# Shaping a nanobody against a bacterial HEPN domain-containing protein

The target, a bacterial HEPN domain-containing protein: MTKIDVIKRWKESGRKNFDVARDMMKLGHYDWALFMGQLALEKLLKGLVVKRTGKLPPPVHNLVQLAKAARLSFDTNKTANLTTITRFHIVARYDDVKYEFYKEATESYAEKWVKIIEEYFVWIQKLY

The starting nanobody, numbered sequentially along its chain: EVQLVESGGGLVQAGGSLRLSCVASGITISGNAMAWYRQPPGNERDWVATILGSLTLYADSVKGRFTVSRDNAKNTLYLQMNSLEPEDTATYYCWDIESDIWGQGTLVTVSS

A model of the two together, with the target as the first chain:
Amino acid sequence: MTKIDVIKRWKESGRKNFDVARDMMKLGHYDWALFMGQLALEKLLKGLVVKRTGKLPPPVHNLVQLAKAARLSFDTNKTANLTTITRFHIVARYDDVKYEFYKEATESYAEKWVKIIEEYFVWIQKLY
Amino acid sequence: EVQLVESGGGLVQAGGSLRLSCVASGITISGNAMAWYRQPPGNERDWVATILGSLTLYADSVKGRFTVSRDNAKNTLYLQMNSLEPEDTATYYCWDIESDIWGQGTLVTVSS
């Protein structure tokens, strides 16, 4: 698989996850929407790491770490938001915290964070 | 090479049961978000069920009749389909959401 093919695969896979996140919002599955949204940004950042550095992305879910690996400049507000969004992957995966995440992921909470995720998705796409 | 291979499809009468398997090779699916989709003849692919850890989610049309599960030791995802109806006729696909790998599908035909 060429470098161009690898970048395209990460980018397309990220977009698929974001589309699923929007569908999960429409269906009222807010915890799943947030999980899918995190995964969408993760994949988009991994593709950008390959594009900007020519190297394989770190095998991590930490969006701040991935954004730094992609050589992005971003402020403390973006750092805080990427940190929060990173948590959506972790809490959805582990049984001992996933019930509390289900309760935290209300419609209004998910609407707020999916909107932020969409803004960041568009921001990162423009850097391609 | 990374593959997902579905099996267990076939012809079954309405009211019957089937268990579909999705065997992964080249990747470990333990802990991954996995899903089942189905494509009825001449139609688009529809979501059926998703699993992440112990958390499961089902489409309304299959809730209470279908159960998704996984056997980590066998690197296999399952779909238990009970009380099958002719409307369940479709090619069933498994999807590893995290790696974005799809299987080639297994055909389920439910006759009245």
């Amino acid at each position: 698989m060429t470098k161009i093919d690898v970048i395209k695969r990460w980018k397309e896979s990220g977009r698929k996850n974001f589309d699923v996140a929007r569908d999960m919002m429409k269906l009222g599955h807010y915890d799943w929407a947030l999980f899918m949204g995190q995964l969408a940004l993760e994949k988009l950042l991994k593709g950008l790491v390959v594009k900007r550095t020519g190297k394989l992305p770190p095998p991590v879910h930490n969006l701040v770490q991935l954004a730094k690996a992609a050589r992005l400049s971003f402020d403390t507000n973006k750092t805080a938001n990427l940190t929060t969004i990173t948590r959506f992957h972790i809490v959805a995966r582990y049984d001992d915290v996933k019930y509390e995440f289900y309760k935290e992921a209300t419609e209004s909470y998910a609407e707020k964070w999916v909107k932020i995720i969409e803004e960041y998705f568009v921001w990162i796409q423009k850097l391609y | 090479e990374v593959q997902l291979v579905e099996s267990g499809g076939g012809l079954v009468q309405a009211g019957g049961s089937l268990r579909l398997s999705c065997v992964a090779s080249g990747i470990t699916i333990s802990g991954n978000a996995m899903a089942w989709y189905r494509q009825p003849p001449g139609n688009e692919r529809d979501w059926v069920a998703t699993i992440l850890g112990s958390l499961t989610l089902y489409a309304d049309s299959v809730k209470g009749r279908f159960t998704v599960s996984r056997d980590n030791a066998k690197n296999t995802l399952y779909l238990q389909m009970n009380s099958l109806e002719p409307e369940d006729t479709a090619t069933y696909y498994c999807w590893d959401i995290e790696s974005d790998i799809w299987g080639q599908g297994t055909l389920v035909t439910v006759s009245s």

All structures and outcomes here are computed predictions, with no experimental measurements behind them.

## The CDR2 loop

What does Ile51Gly do to the starting design, our first baseline? The binder's Ile51, in CDR2, only grazes the target's Trp32.

Prediction: The ranking holds level, and the baseline stays. Glycine also grazes Trp32, while the binder's Leu57 picks up the target's Met24. The isoleucine side chain seems to contribute little.

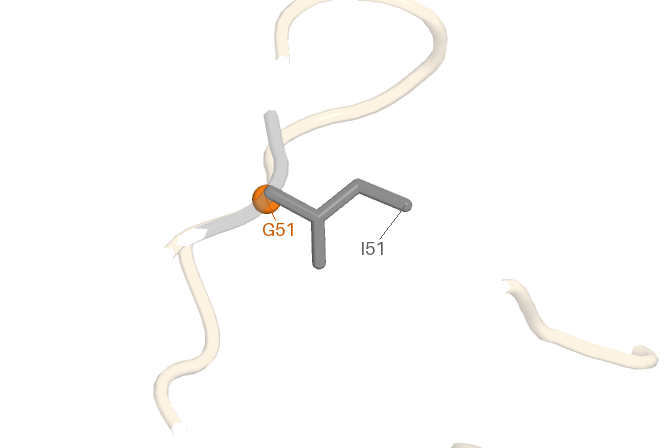
Ile51Gly, with no target residue near enough to draw; close-ups show old side chains in gray, new ones in orange and target residues in blue. Dashes in these pictures mark polar contacts in a single prediction; the description keeps to bonds found in a majority of the models.

How about Leu52Thr next door? Leu52 nestles against the target's Trp32, Phe35, Ala92 and Arg93.

Prediction: Expected affinity is essentially unchanged, so leucine stays. Threonine keeps only Trp32, and the contacts don't explain why losing the others costs so little.

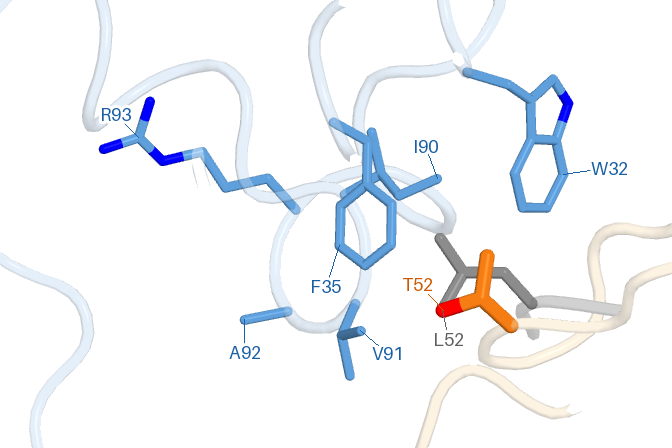
Leu52Thr beside the target's Trp32, Phe35, Ala92 and Arg93.

## CDR3 and its neighboring loops

What happens with Leu55Phe + Ile97Glu? In CDR2, Leu55 touches the target's Trp32 and Lys98. In CDR3, Ile97 rests on the target's Met36 and forms a backbone hydrogen bond with Lys43.

Prediction: The pair ranks worse and is dropped. No reliable binding arrangement emerges. Extra bulk at 55 or a charge beside greasy Met36 could be responsible.

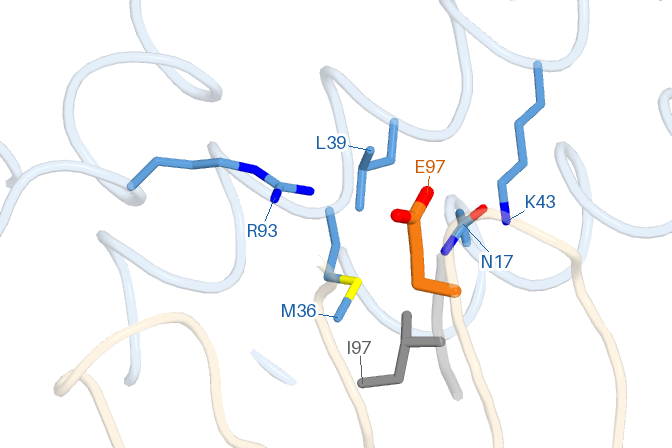
Ile97Glu near the target's Asn17, Met36, Leu39 and Lys43.

And Ile97Leu alone, moving the branch of the side chain that rests on the target's Met36?

Prediction: Predicted affinity increases, making this the baseline. Leu97 keeps its predecessor's contacts, reaches the target's Val20 and adds a backbone hydrogen bond with Asn17. The binder's Glu98 also meets the target's Leu39. Leucine's shape probably fits this hydrophobic patch more closely.

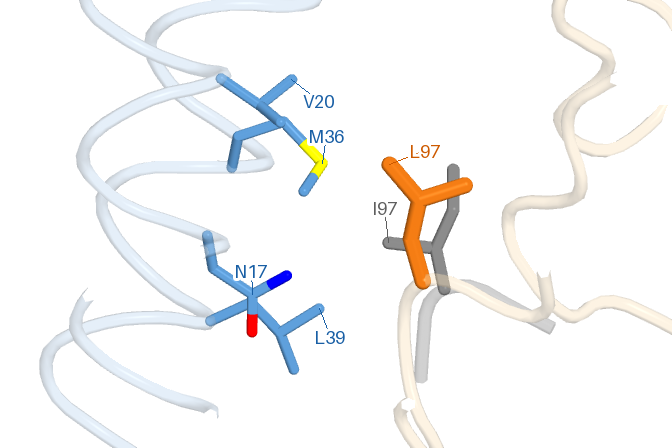
Ile97Leu among the target's Asn17, Val20, Met36 and Leu39.

Where does Gly31Ile + Leu55Val lead? Gly31, in CDR1, hydrogen-bonds through its backbone to the target's Arg93, and Leu55 now leans only on Trp32.

Prediction: The modelled interface deteriorates sharply, and both mutations are discarded. With the docking uncertain, neither can be singled out, though each puts a stiff, branched side chain into a loop.

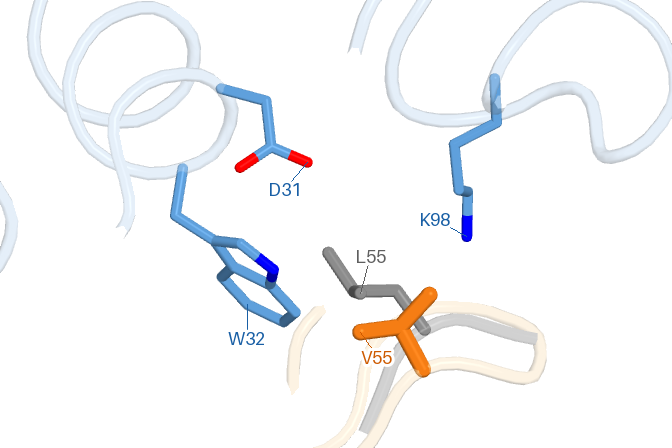
Leu55Val near the target's Asp31, Trp32 and Lys98.

What about Leu55Ile, an isomer swap against the target's Trp32?

Prediction: This variant ranks far worse and is set aside. It settles into no dependable position. Since the size is unchanged, branching next to the backbone may be the problem.

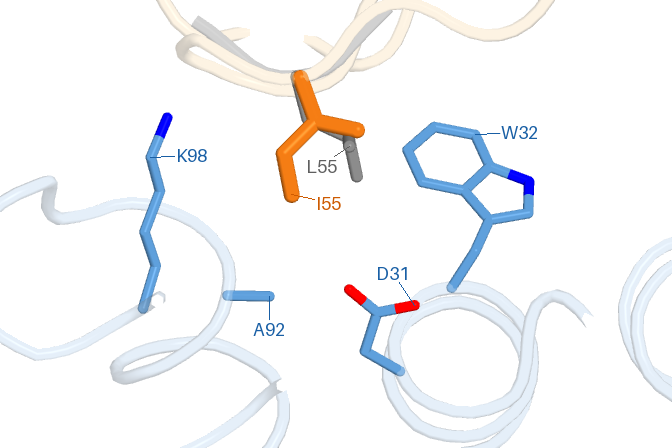
Leu55Ile, overlaid on the earlier design's pose, with the target's Asp31, Trp32, Ala92 and Lys98.

How does Ser54Met + Asp100Gly fare? Ser54, in CDR2, hydrogen-bonds to the target's Asp95 and Lys98. Asp100, in CDR3, touches the target's Ser13 and forms a salt bridge with Lys16.

Prediction: A much weaker binder is expected, so the baseline stands. The complex cannot be placed with confidence, plausibly because both mutations remove polar groups that had partners.

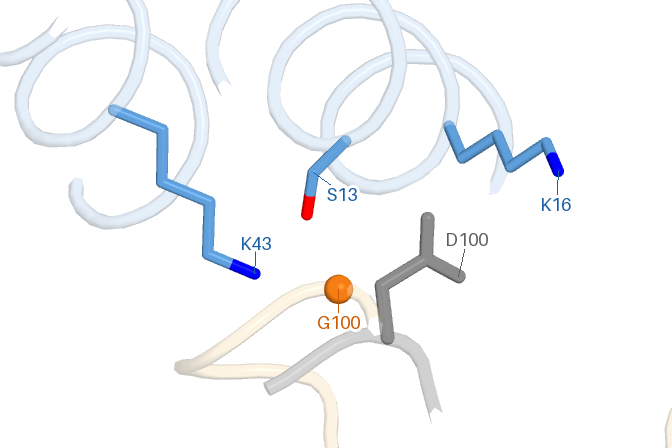
Asp100Gly near the target's Ser13, Lys16 and Lys43.

## CDR2 around the target's Trp32 and Lys98

What follows from Leu55Ser, which puts a small hydroxyl side chain where leucine meets the target's Trp32?

Prediction: The mutation is predicted to boost binding greatly and joins the baseline. Ser55 still touches Trp32 and adds a hydrogen bond to the target's Lys98. This spot seems to suit a small polar residue more than a hydrophobic one.

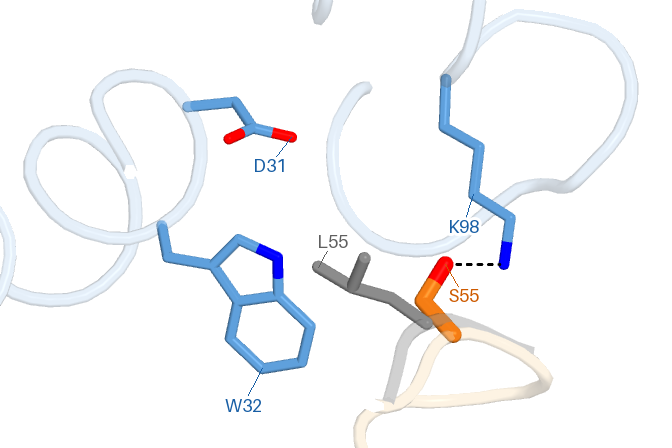
Leu55Ser with the target's Asp31, Trp32 and Lys98.

How does Ser55Glu compare, placing an acid where serine contacts the target's Trp32 and Lys98?

Prediction: Predicted affinity decreases, and serine is kept. Glutamate hydrogen-bonds to Trp32 but loses Lys98 and lies near the target's Asp31, where like charges probably repel. The binder's Ser54 also lets go of the target's Asp95.

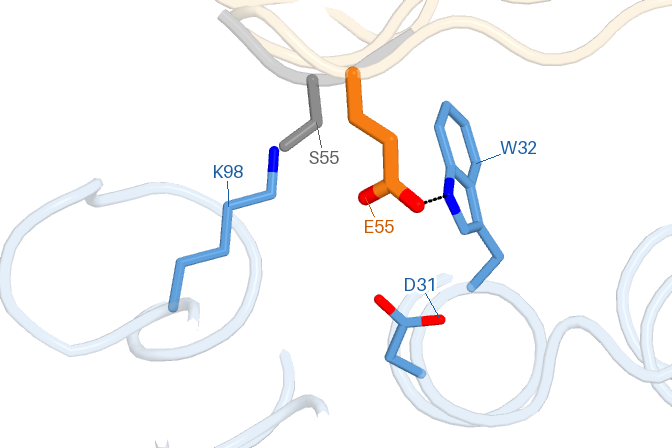
Ser55Glu with the target's Asp31, Trp32 and Lys98.

What does Ser54His make of serine's hydrogen bonds to the target's Asp95 and Lys98?

Prediction: The design ranks about the same, leaving the baseline in place. Histidine keeps Asp95, while Lys98 bonds to the backbone of the binder's Leu52 instead, perhaps an even trade.

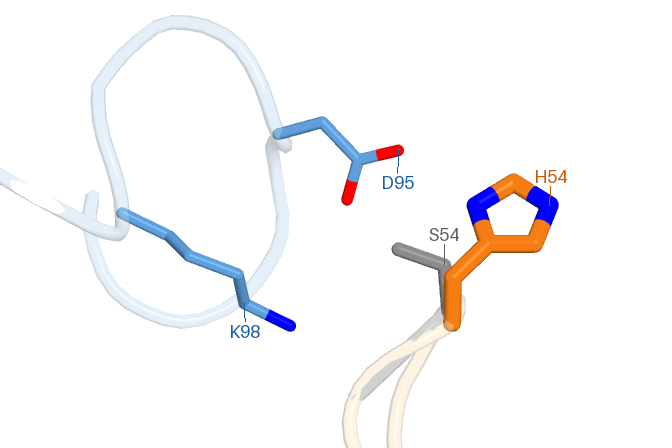
Ser54His facing the target's Asp95 and Lys98.

What about Leu52Met, an unbranched chain where leucine meets the target's Trp32, Phe35, Ala92 and Arg93?

Prediction: The modelled interface deteriorates, so leucine remains. Methionine misses Arg93, and the binder's Ala33 slips off Phe35. Threonine shed more contacts without penalty, so methionine's length may matter more than these losses.

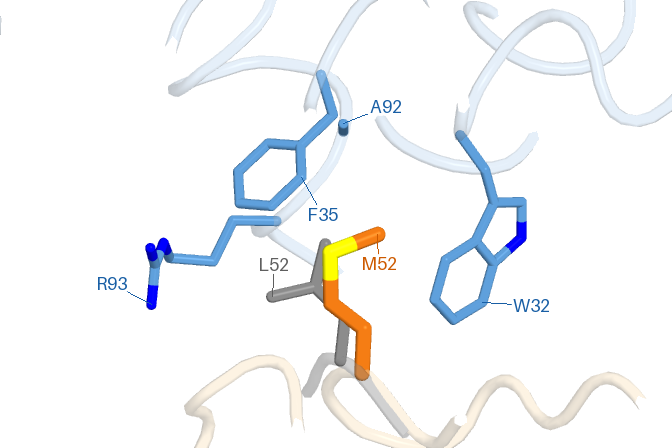
Leu52Met among the target's Trp32, Phe35, Ala92 and Arg93.

## Across CDR2 and CDR3

How does Leu52Phe + Glu98Tyr play out? Leu52 occupies that same patch, while the binder's Glu98, in CDR3, has a salt bridge with the target's Arg93 and a backbone hydrogen bond with Lys43.

Prediction: The pair ranks far worse and is not kept. Phe52 retains leucine's partners, and Tyr98 hydrogen-bonds to the target's Glu42 and Lys46. However, the salt bridge is gone, and the binder's Leu97 loses the target's Asn17 and Val20. Either ring could be the cause.

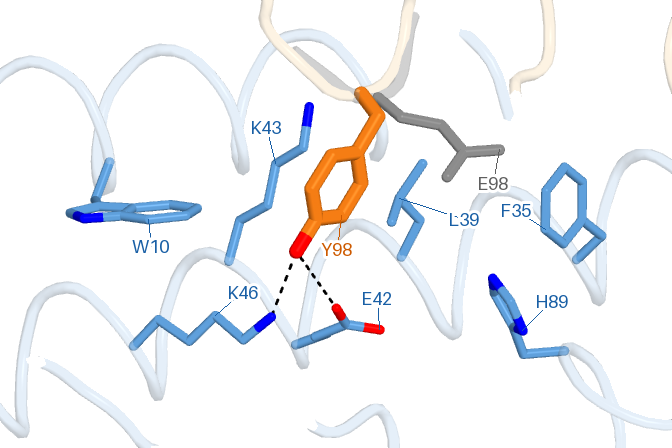
Glu98Tyr near the target's Leu39, Glu42, Lys43 and Lys46.

What comes of Trp95Tyr + Leu97Met in CDR3? Trp95 covers the target's Lys16 and Val20, and Leu97 contacts Asn17, Val20, Met36 and Lys43.

Prediction: These mutations are predicted to diminish binding severely and are dropped. Tyr95 finds no lasting contact, and Met97 holds only Met36 and Lys43. Together they uncover Val20, a likely source of the loss.

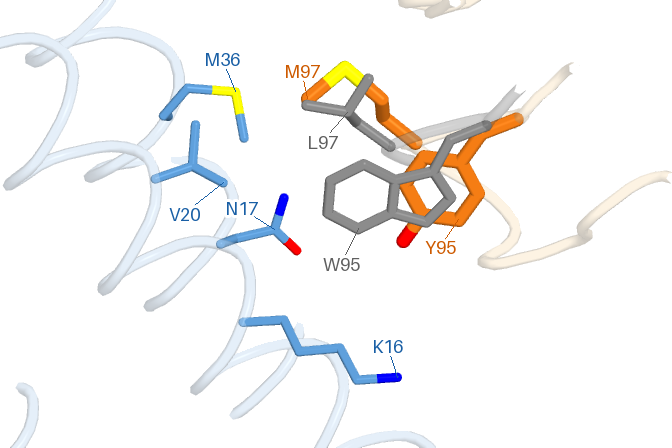
Trp95Tyr + Leu97Met with the target's Lys16, Asn17, Val20 and Met36.

And Leu52Asp, bringing a charge to leucine's place by the target's Trp32, Phe35, Ala92 and Arg93?

Prediction: Predicted affinity falls steeply, and the baseline holds. No trustworthy docking results. Burying a carboxylate against aromatic rings probably costs more than Arg93 could repay.

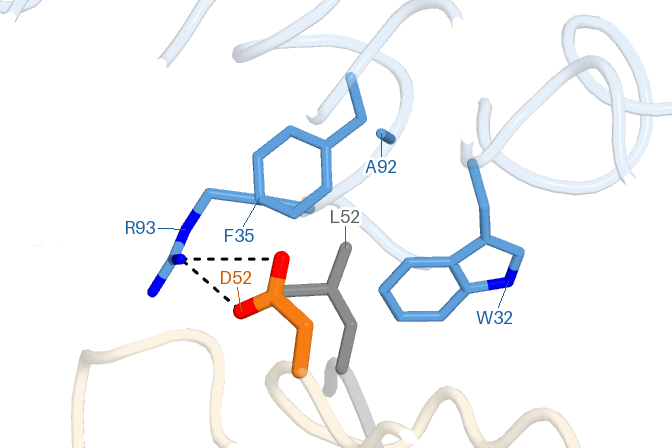
Leu52Asp with the target's Trp32, Phe35, Ala92 and Arg93.

What does Ile51Gly + Ile101Phe bring? Ile51 skims the target's Trp32, and Ile101, in CDR3, just brushes Arg9.

Prediction: A stronger binder is expected, and both mutations enter the baseline. Phe101 lies against Arg9, which gains backbone hydrogen bonds with the binder's Ser99 and Asp100, although CDR2 sheds some contacts. Aromatic rings pair well with arginine, and Ile51Gly was neutral earlier, which points toward Phe101 without isolating it.

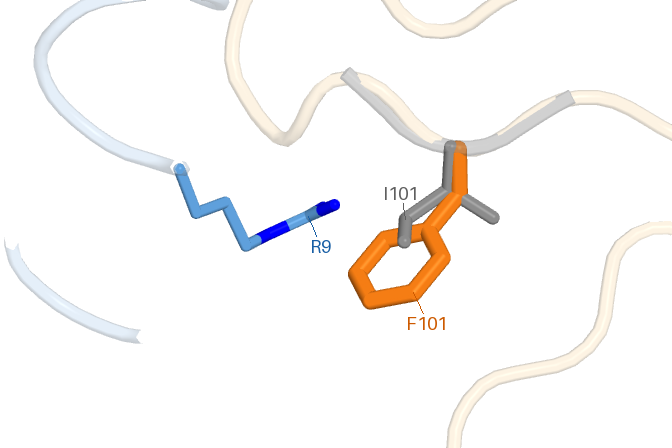
Ile101Phe beside the target's Arg9.

## The flanks at the target's Lys16 and Met24

What is the effect of Asp100Leu? Asp100 has a salt bridge with the target's Lys16, a hydrogen bond with Ser13 and a backbone bond with Arg9.

Prediction: It ranks worse, so aspartate stays. Leucine touches the target's Arg9 and Trp10 but abandons Ser13 and Lys16. The binder's Arg45 now sits near Lys16, a repulsion that probably compounds the lost salt bridge.

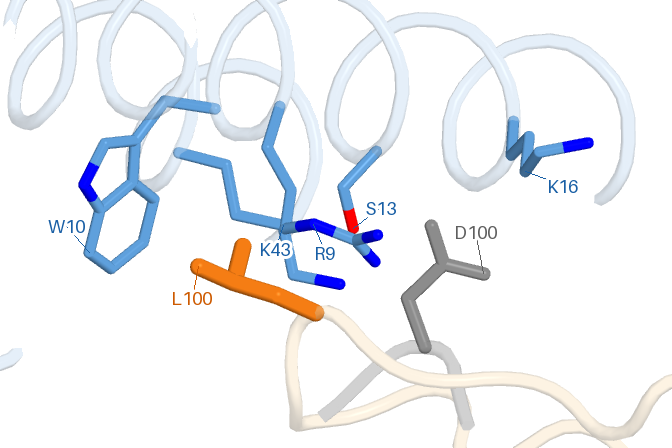
Leu100, replacing aspartate, near the target's Arg9, Trp10, Ser13 and Lys16.

How about Leu57Ile in CDR2? Leu57 lies against the target's Met24, His29 and Trp32.

Prediction: The modelled interface improves, giving a new baseline. Isoleucine keeps the same partners, and the binder's framework Trp47 gains contact with Met24. The altered shape may let these surfaces settle closer.

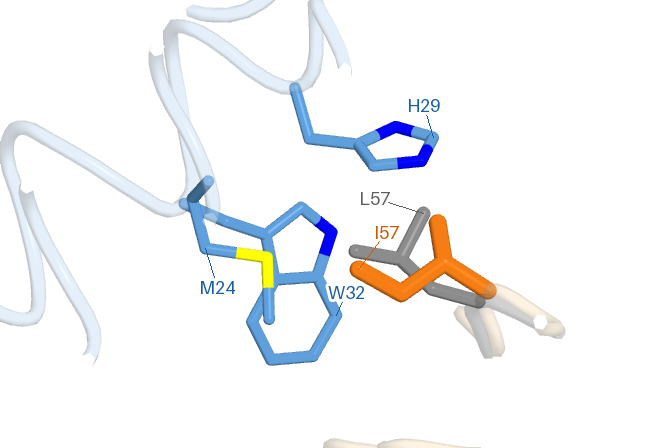
Leu57Ile against the target's Met24, His29 and Trp32.

What happens with Asp100Thr, a neutral polar residue where aspartate bonds to the target's Arg9, Ser13 and Lys16?

Prediction: Expected affinity decreases, and the mutation is left out. Threonine touches the target's Arg9, Trp10 and Ser13, but the salt bridge disappears and the binder's Arg45 again approaches Lys16. As with leucine, the missing negative charge is the likely reason.

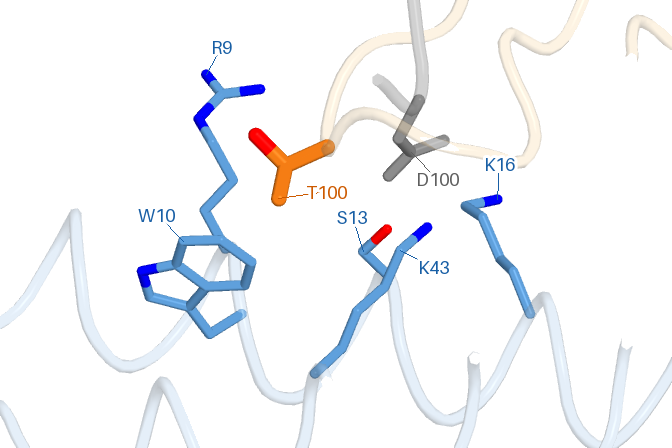
Asp100Thr near the target's Arg9, Trp10, Ser13 and Lys16.

## What this target wants from a binder

The best design carries Ile51Gly + Leu55Ser + Leu57Ile + Ile97Leu + Ile101Phe. It ranks far better than the start, with a confidently modelled interface.

Its sequence: EVQLVESGGGLVQAGGSLRLSCVASGITISGNAMAWYRQPPGNERDWVATGLGSSTIYADSVKGRFTVSRDNAKNTLYLQMNSLEPEDTATYYCWDLESDFWGQGTLVTVSS

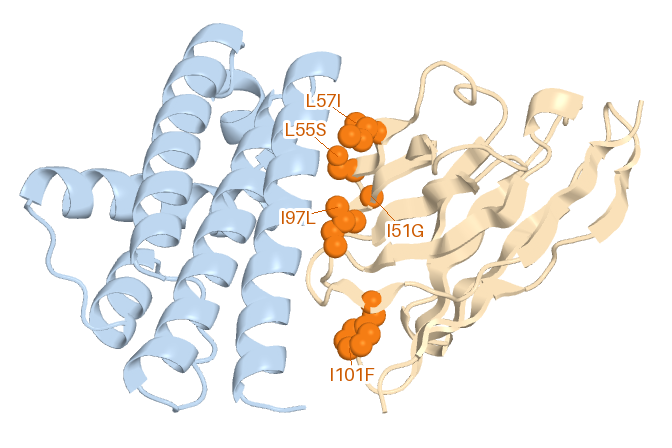
The final complex, with the target pale blue, the binder pale orange and the mutated side chains as orange spheres.

The predictions favor well-shaped hydrophobic residues over the target's greasy patches: the binder's Leu52 and Ile57 around Trp32, Trp47 against Met24 and Leu27, and Trp95 and Leu97 over Val20. They favor an acid at binder position 100 facing the target's Lys16. Less directly, they support the binder's Glu98 for the target's Arg93 and an aromatic ring at 101 for Arg9.

At binder position 55 they prefer small, polar serine, although it holds no steady contact in the final model. Positions 51 and 54 appear more forgiving. The predictions argue against isoleucine or glutamate at 55, aspartate or methionine at 52, and giving up the charge at 100.